# Tuning a minibinder against a carboxypeptidase regulatory-like domain

A site built largely from β-strands poses a chemical problem when it is rich in charged and polar side chains. Those groups are already comfortable in water, so a binder must replace the water it displaces with suitable partners while also fitting the nonpolar patches between them. Here an 89-residue minibinder faces such a site on a carboxypeptidase regulatory-like domain-containing protein from Planctomycetaceae.

Target sequence: MLSSGTGLPQVSGTVTLDGKPLEDGRIVFRDPAGVASGAGGKIQNGQFSLEVTPGSKQIQITARREVPGKFDESNPGEKIPILEQYVPARYNTKTELEEEIQSGENEFTFELTSEK

Starting binder: MSEPKVVEILDENGNRQRYDLGRASYVIFFADKKTGQILILSDAGYSNSTYRKYSEEFQRQIVEALEELFEVEEAFEDEDGYYAAFRER

Structure prediction before any mutation:
Amino acid sequence: MLSSGTGLPQVSGTVTLDGKPLEDGRIVFRDPAGVASGAGGKIQNGQFSLEVTPGSKQIQITARREVPGKFDESNPGEKIPILEQYVPARYNTKTELEEEIQSGENEFTFELTSEK
Amino acid sequence: MSEPKVVEILDENGNRQRYDLGRASYVIFFADKKTGQILILSDAGYSNSTYRKYSEEFQRQIVEALEELFEVEEAFEDEDGYYAAFRER
């Protein structure tokens, strides 16, 4: 208590998909009861770090990748990769991920798989 | 069963953008504030992600269209952008 600051829990960790670090991703922590505001952060080189309010959270993980052989060529002289979101739905729109956030430091490891 | 849903909206260049959502009951929206890029992801398996950049005004118009189709479950802004989650009414 003795601090008058905001003192939010610190949350960090790693994310892999099929053993490979997740790049160009996002992680979102949500209060399933809707009382506390959610929080999100980037996943870079399989790592994330953010502040999250205490309590039980649902976690949503997304990431993007280029679709092989597909480009947006509508602008002359440009060939812009087309992207897709590729993390399975059980880790985002239908998330099965839950964690309890404690005061202070929290570290999590998410070893995701593309097949169930 | 959910009805198939779509967002059709006129973008800043006068082009109609179409975001198919399928028979969705849950949608995740994210707008990156530094790049203007968006992600719209439905639990019916539809994904709309691109390098195309949009202003905050266009991003808000998409959110408003989603609010007409769904109930807002949660929305917040963080240092990377604006997140919203939507559920079937």
């Amino acid at each position: 208590m003795l601090s008058s600051g905001t003192g939010l829990p610190q949350v960090s960790g790693t994310v892999t998909l099929d053993g490979k670090p997740l790049e160009d991703g996002r992680i979102v922590f949500r209060d399933p009861a809707g009382v506390a505001s959610g929080a999100g952060g980037k996943i870079q080189n399989g790592q994330f770090s953010l502040e999250v309010t205490p309590g039980s959270k649902q976690i949503q993980i997304t990431a993007r990748r280029e679709v092989p052989g597909k480009f947006d060529e509508s602008n002359p002289g440009e060939k812009i990769p087309i992207l897709e979101q590729y993390v399975p739905a059980r880790y985002n729109t239908k998330t099965e991920l839950e964690e309890e956030i404690q005061s202070g430091e929290n570290e999590f490891t998410f070893e995701l798989t593309s097949e169930k | 069963m959910s009805e198939p849903k779509v967002v059709e909206i006129l973008d800043e260049n006068g082009n109609r953008q179409r975001y198919d959502l399928g028979r969705a009951s849950y949608v995740i929206f994210f707008a990156d504030k530094k790049t203007g890029q968006i992600l719209i992801l439905s639990d019916a398996g539809y994904s709309n992600s691109t390098y195309r950049k949009y202003s905050e005004e266009f991003q808000r118009q998409i959110v408003e269209a989603l609010e007409e189709l769904f109930e807002v479950e949660e929305a917040f802004e963080d240092e990377d952008g604006y997140y919203a989650a939507f559920r079937e009414r």

All structures and binding outcomes here come from computation, and none has been measured.

At the start, binder strands 3 and 4 lie against target Q60, T62, Q85, N92 and T93. Binder strand 6 faces target R26, V28, R30 and G38 to G40, while a binder loop carrying Y51 and R52 reaches target D72, P81 and L83. Each variant is made from, and compared with, the best design so far, called the reference.

## F30T

When F30T is modeled, the stability of the complex is essentially unaffected. Binder F30 rests against target R26, and the smaller threonine still reaches it, so the aromatic ring appears dispensable. The salt bridge from binder D80 to target R26 disappears without evident cost. The starting design remains the reference.

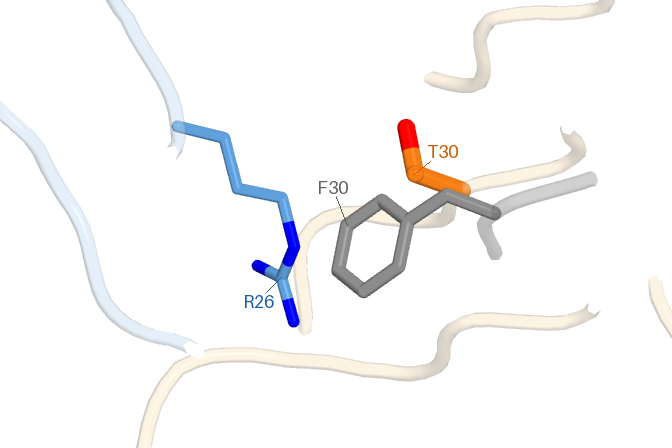
F30T beside target R26, with the old side chain in gray, the new one in orange and target residues in blue. Throughout, dashed lines are the polar contacts of just the one model drawn; the text follows the consensus of the predictions, so the two can differ.

## I28D+D43H

I28D+D43H is predicted to hurt binding severely. Binder I28 originally sits against target N92 and T93, and binder D43 against target K94. The variant has no reliable placement, so its contacts are unknown. Burying a carboxylate at 28 and removing one beside a lysine could both be costly.

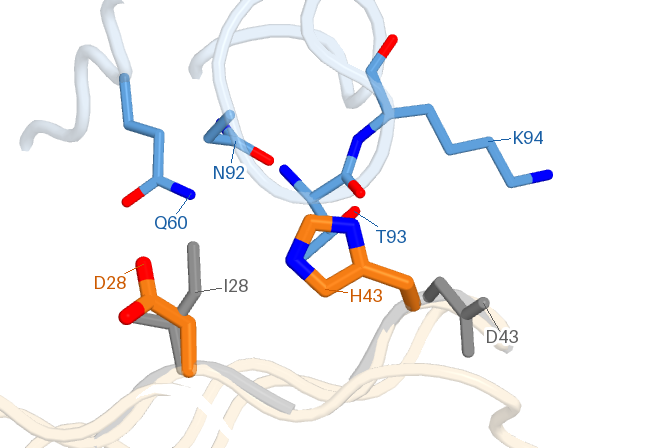
I28D+D43H laid onto the earlier design's pose, with target Q60, N92, T93 and K94.

## Q17R+K34E

The Q17R+K34E variant is predicted to be a stronger binder than the reference. Neither original side chain holds a steady contact. Now binder R17 forms a salt bridge with target D72 and a hydrogen bond with S74, while binder E34 pairs with target K42. Binder Y26 also gains a hydrogen bond to target R30.

Each new charge meets an opposite one, which plausibly explains the gain, though the credit cannot be divided. Both mutations enter the reference.

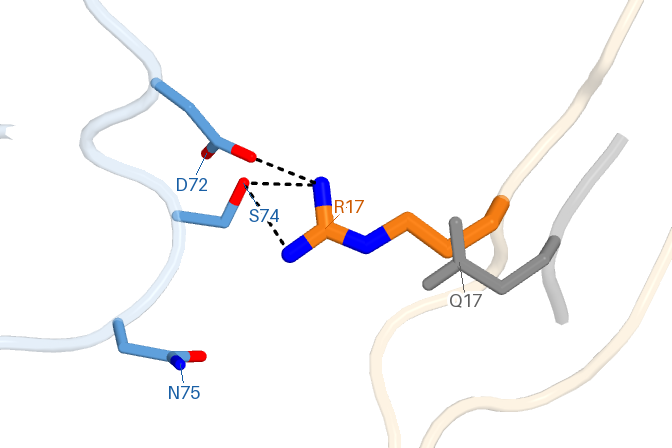
Q17R with target D72, S74 and N75.

## I28Q+Y51A

For I28Q+Y51A, we'd expect binding on par with the reference. Binder Q28 exchanges isoleucine's packing against target Q60, N92 and T93 for a hydrogen bond to Q60. Binder Y51 touches target I80 in this reference, whereas alanine contacts target P81 and makes a backbone hydrogen bond with it. The backbones of binder S49 and target L83 also pair. Gains and losses may cancel, and neither mutation is kept.

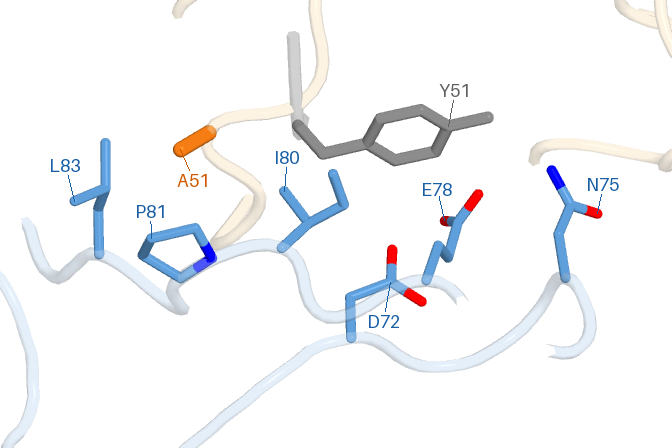
Y51A among target D72, N75, E78, I80, P81 and L83.

## Y51K

The Y51K mutation boosts predicted affinity. Lysine gives up tyrosine's contact with target I80, lies along target E66, P81 and L83, and forms a salt bridge with E66. The backbone hydrogen bonds to target P81 and L83 seen with alanine reappear, and binder S49 and T50 gain hydrogen bonds to target R64.

Removing the ring may let this loop settle against the target strand, with lysine adding a flexible hydrocarbon stem and a complementary charge. The reference becomes Q17R+K34E+Y51K.

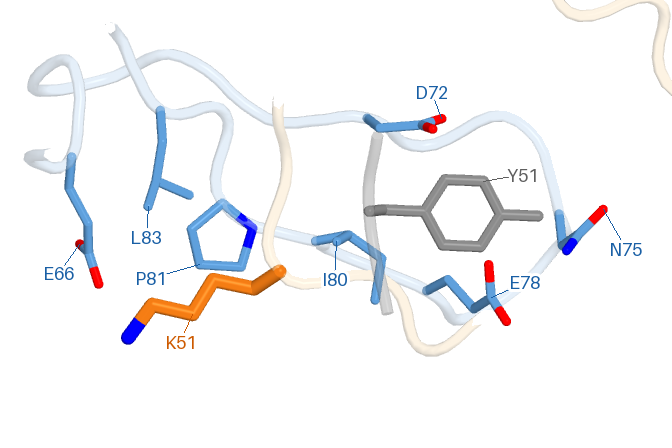
Y51K among target E66, D72, N75, E78, I80, P81 and L83.

## I28V+E74K

Against the target, I28V+E74K is predicted to perform far worse than the reference. No dependable bound arrangement emerges. Valine shortens the binder side chain that meets target Q60, N92 and T93. Binder E74 normally pairs with target R30 and hydrogen-bonds to the G38 backbone, so lysine would bring like charges together. Repulsion is a plausible cause, but it is not isolated.

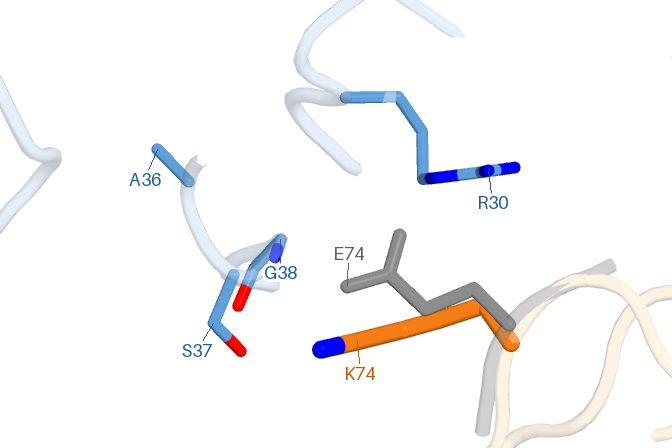
E74K laid onto the earlier design's pose, with target R30, A36, S37 and G38.

## I28H+K51R

When I28H+K51R is modeled, the complex is strongly destabilized. Binder H28 hydrogen-bonds to target Q60 and touches T93, but loses N92. Binder R51 keeps the salt bridge to target E66, yet shifts from L83 toward I80 and loses the backbone bond to P81. Preserving a charge pair is not enough here, and either bulkier group might disturb the fit.

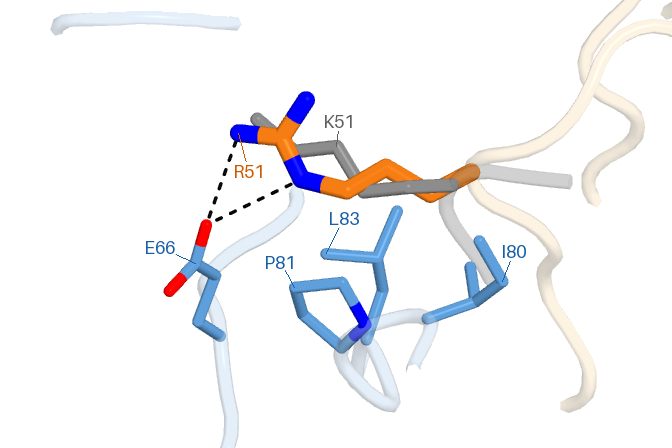
K51R with target E66, I80, P81 and L83.

## F76K+D78S

F76K+D78S is computed to hurt binding badly. Binder F76 covers target V28, G38 and A39, a small nonpolar patch where glycine lets a flat ring approach closely. Lysine reaches only G38, touching it and hydrogen-bonding to its backbone. Serine at binder 78 loses aspartate's salt bridge to target R26. Both losses may contribute.

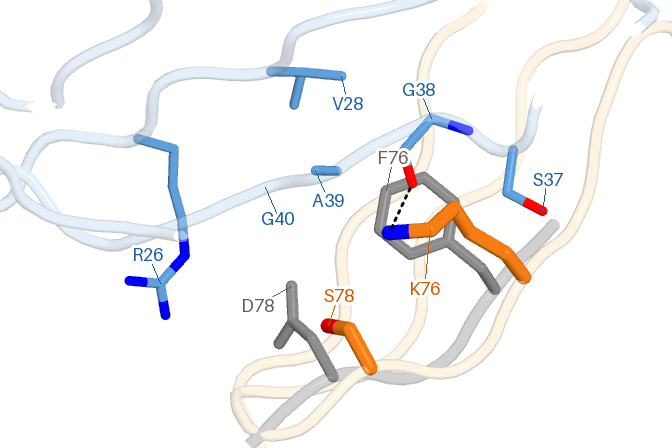
F76K+D78S with target R26, V28 and S37 to G40.

## E73F+E74K

The E73F+E74K variant is predicted to be a much weaker binder than the reference. Both binder glutamates ordinarily form salt bridges with target R30, and the model cannot place the variant with confidence. This is the same result as with I28V+E74K, suggesting that R30 needs acidic neighbors, although E74K is not tested alone.

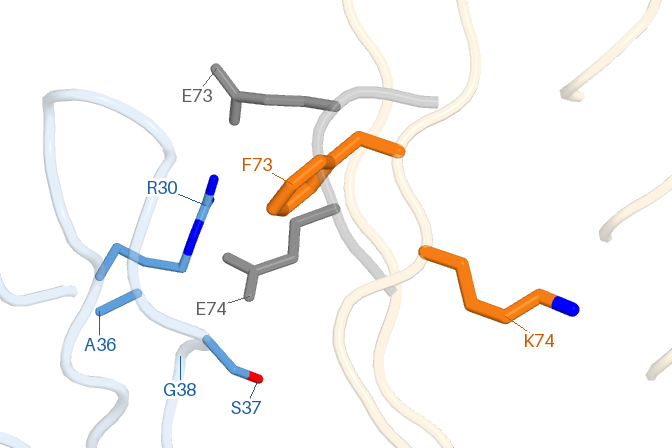
E73F+E74K laid onto the earlier design's pose, with target R30, A36, S37 and G38.

## D32H

For D32H, we'd expect binding to be far weaker than the reference's. Binder D32 only grazes target K42, and histidine makes no lasting contact. Elsewhere, binder R17 loses target D72 and S74, and binder N15 loses target N75. The local contacts do not explain so large an effect. Aspartate may support the binder's shape or complement the positive charge nearby.

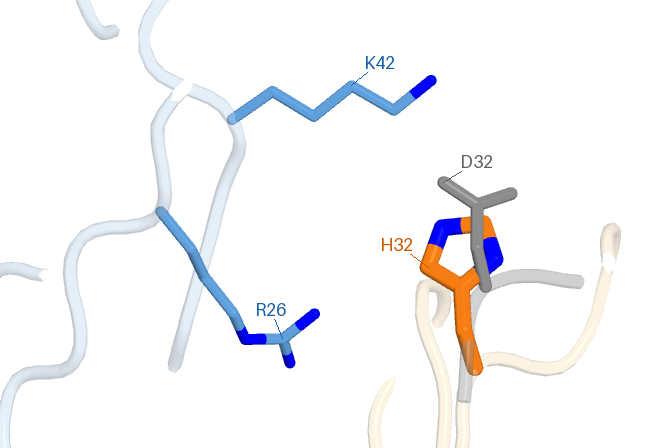
D32H with target R26 and K42.

## F76K+D80N

The F76K+D80N mutations compromise predicted affinity. Binder K76 again contacts only target G38, leaving V28 and A39. Binder N80 keeps aspartate's contact with target K42 and adds a backbone hydrogen bond to target R26. The penalty is milder than for F76K+D78S, hinting that D78 matters more than D80, while the missing ring is a likely cost in both.

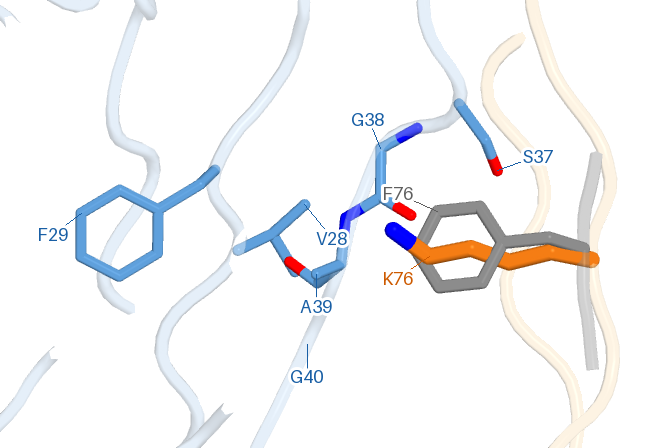
F76K with target V28, F29 and S37 to G40.

## Y26A+S49F

Y26A+S49F is predicted to perform worse than the reference. Binder Y26 hydrogen-bonds to target R30 and Q60 while leaning on T93, whereas alanine merely brushes T93. Binder F49 keeps the backbone bond to target L83 and lies against R64 and L83, but cannot supply serine's hydrogen bond to R64. The added packing apparently fails to repay the lost interactions.

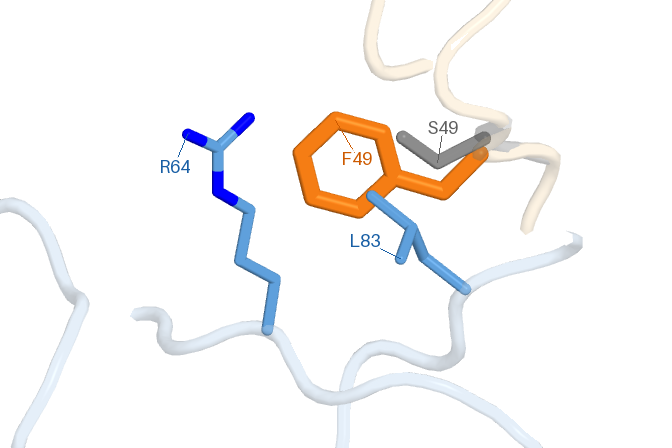
S49F with target R64 and L83.

## R52L

When R52L is modeled, the complex is destabilized. Binder R52 forms salt bridges with target D72 and E78 and rests against I80, while leucine makes only glancing contact with D72. Neighboring binder T50 and K51 lose contacts too. A branched, nonpolar side chain seems poorly suited to this acidic surface.

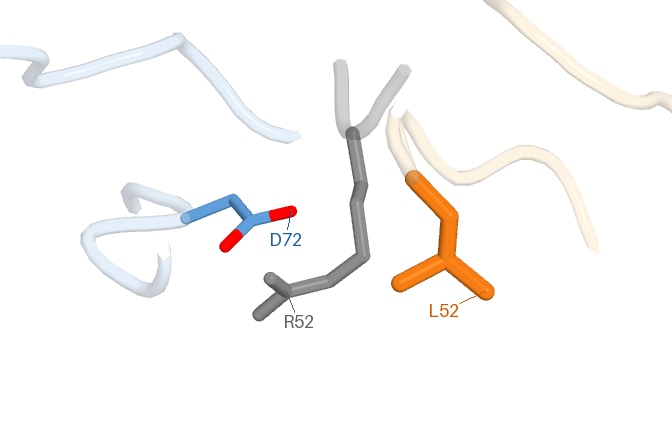
R52L near target D72, with the old binder laid onto the new pose.

## D32V+F76V

D32V+F76V is predicted to hurt binding greatly. The binder's position becomes too uncertain to assign contacts. Valine at 76 is probably too short to cover target V28, G38 and A39 as phenylalanine does. However, replacing binder D32, near target K42, was already very costly in D32H, so either mutation could be responsible.

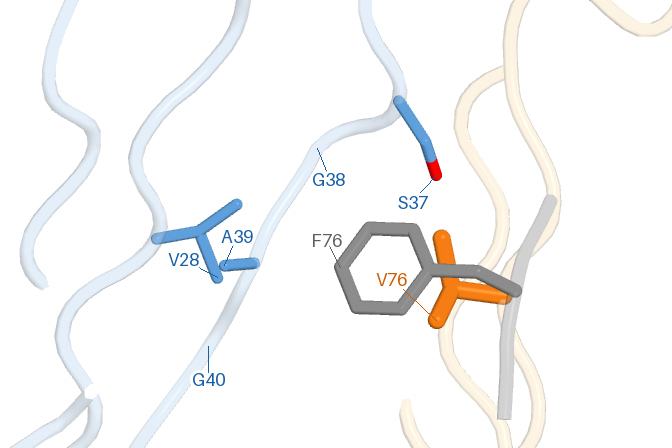
F76V laid onto the earlier design's pose, with target V28 and S37 to G40.

## I38N

The I38N variant is about the same as the reference in predicted binding. Both isoleucine and asparagine at binder 38 only skim target R64, so the change in polarity probably has little to act on. The reference stays as it is.

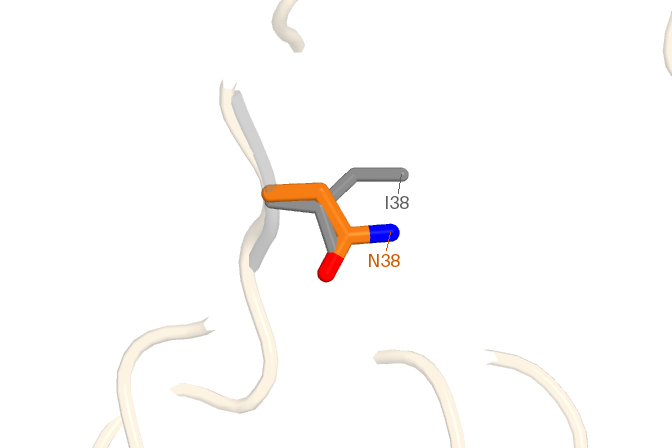
I38N, with no target residue close enough to be drawn.

## L41M

For L41M, we'd expect binding comparable to the reference's. Binder L41 nestles against target Q85, N92 and T93. Methionine keeps Q85 and T93 and trades N92 for T62, suggesting that this spot accepts different hydrophobic side chains of similar size. Leucine is retained.

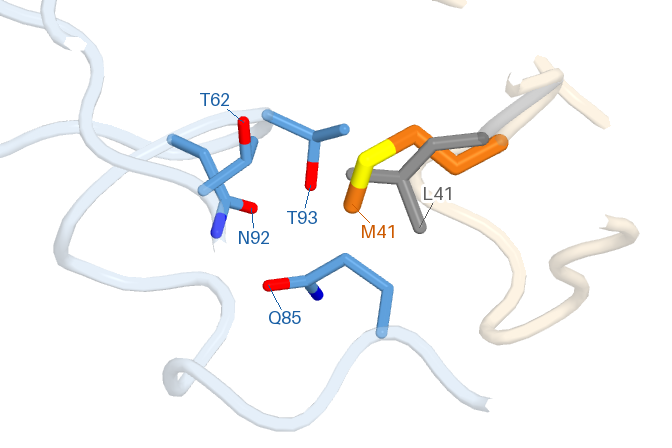
L41M with target T62, Q85, N92 and T93.

## Y26E+D43V

The Y26E+D43V mutations sharply compromise predicted affinity. Binder E26 still touches target T93 but loses tyrosine's hydrogen bonds to R30 and Q60, with no salt bridge in return. Binder V43 contacts target T93 as well as K94, but removes the negative charge beside that lysine. Both Y26 replacements fare poorly, though each comes with another mutation.

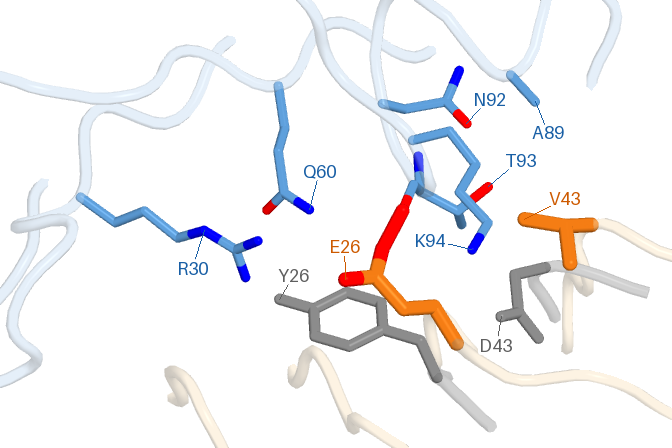
Y26E+D43V with target R30, Q60, A89, N92, T93 and K94.

## D43R

Against the target, D43R is predicted to perform worse than the reference. Binder D43 lies against target K94, whereas arginine leaves K94 and scarcely reaches T93. Although aspartate shows no salt bridge here, its charge may still suit the lysine, a reading consistent with the variants containing D43H and D43V.

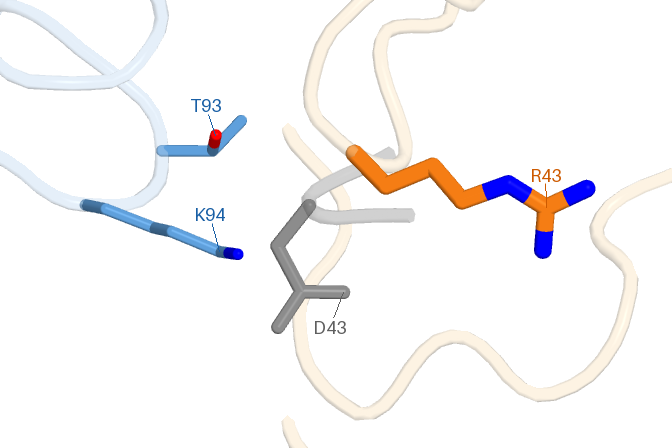
D43R with target T93 and K94.

## R52Q

When R52Q is modeled, the stability of the complex is roughly unchanged. Glutamine gives up the salt bridges to target D72 and E78 but keeps contact with I80, and binder R17 picks up E78. A positive charge at 52 therefore seems optional. Compared with leucine, glutamine may succeed by staying polar while still reaching I80. The reference keeps arginine.

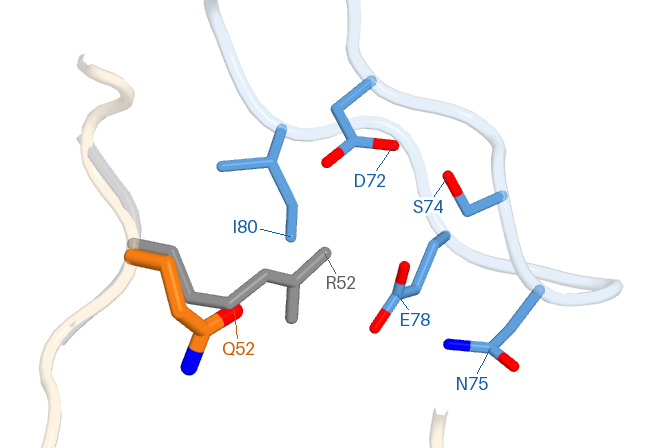
R52Q with target D72, S74, N75, E78 and I80.

## The resulting design

The best design overall is Q17R+K34E+Y51K. It is predicted to bind far better than the starting binder, with a confidently modeled interface.

Final binder: MSEPKVVEILDENGNRRRYDLGRASYVIFFADKETGQILILSDAGYSNSTKRKYSEEFQRQIVEALEELFEVEEAFEDEDGYYAAFRER

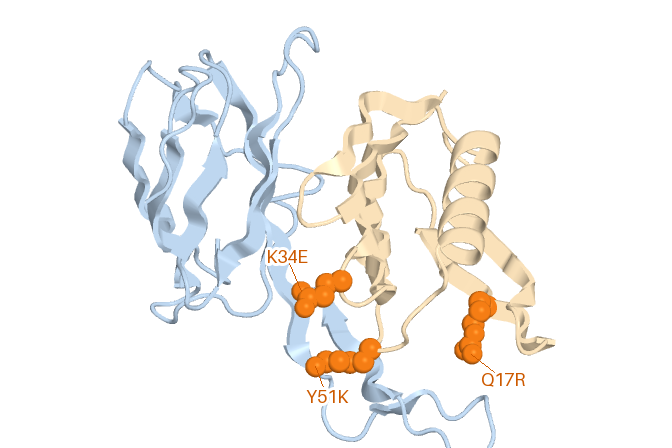
The whole final complex, with the target in pale blue, the binder in pale orange and the side chains that differ from the start as orange spheres.

## What this target wants from a binder

The predictions favor matching charge patch by patch. The target's basic side suits acidic binder residues: E73 and E74 at R30, D78 at R26, E34 at K42 and D43 near K94. Binder D32 is also worth keeping despite its slight contact. The target's acidic side suits binder R17 at D72 and K51 at E66, with the surrounding binder loop hydrogen-bonded to the target backbone at P81 and L83. Lysine at 51 is the one gain traced to a single mutation.

Between the charges, the predictions favor an aromatic ring at binder 76 over target V28, G38 and A39, and tyrosine at binder 26 to reach target R30 and Q60. Isoleucine is the safest choice at binder 28, although glutamine is tolerated alongside Y51A. The evidence for these positions comes from paired mutations and is less certain.

There is latitude for threonine at binder 30, asparagine at 38, methionine at 41 and glutamine at 52. The predictions argue against positive charges facing target R30 or K94, leucine at binder 52, and giving up the ring at binder 26 or 76.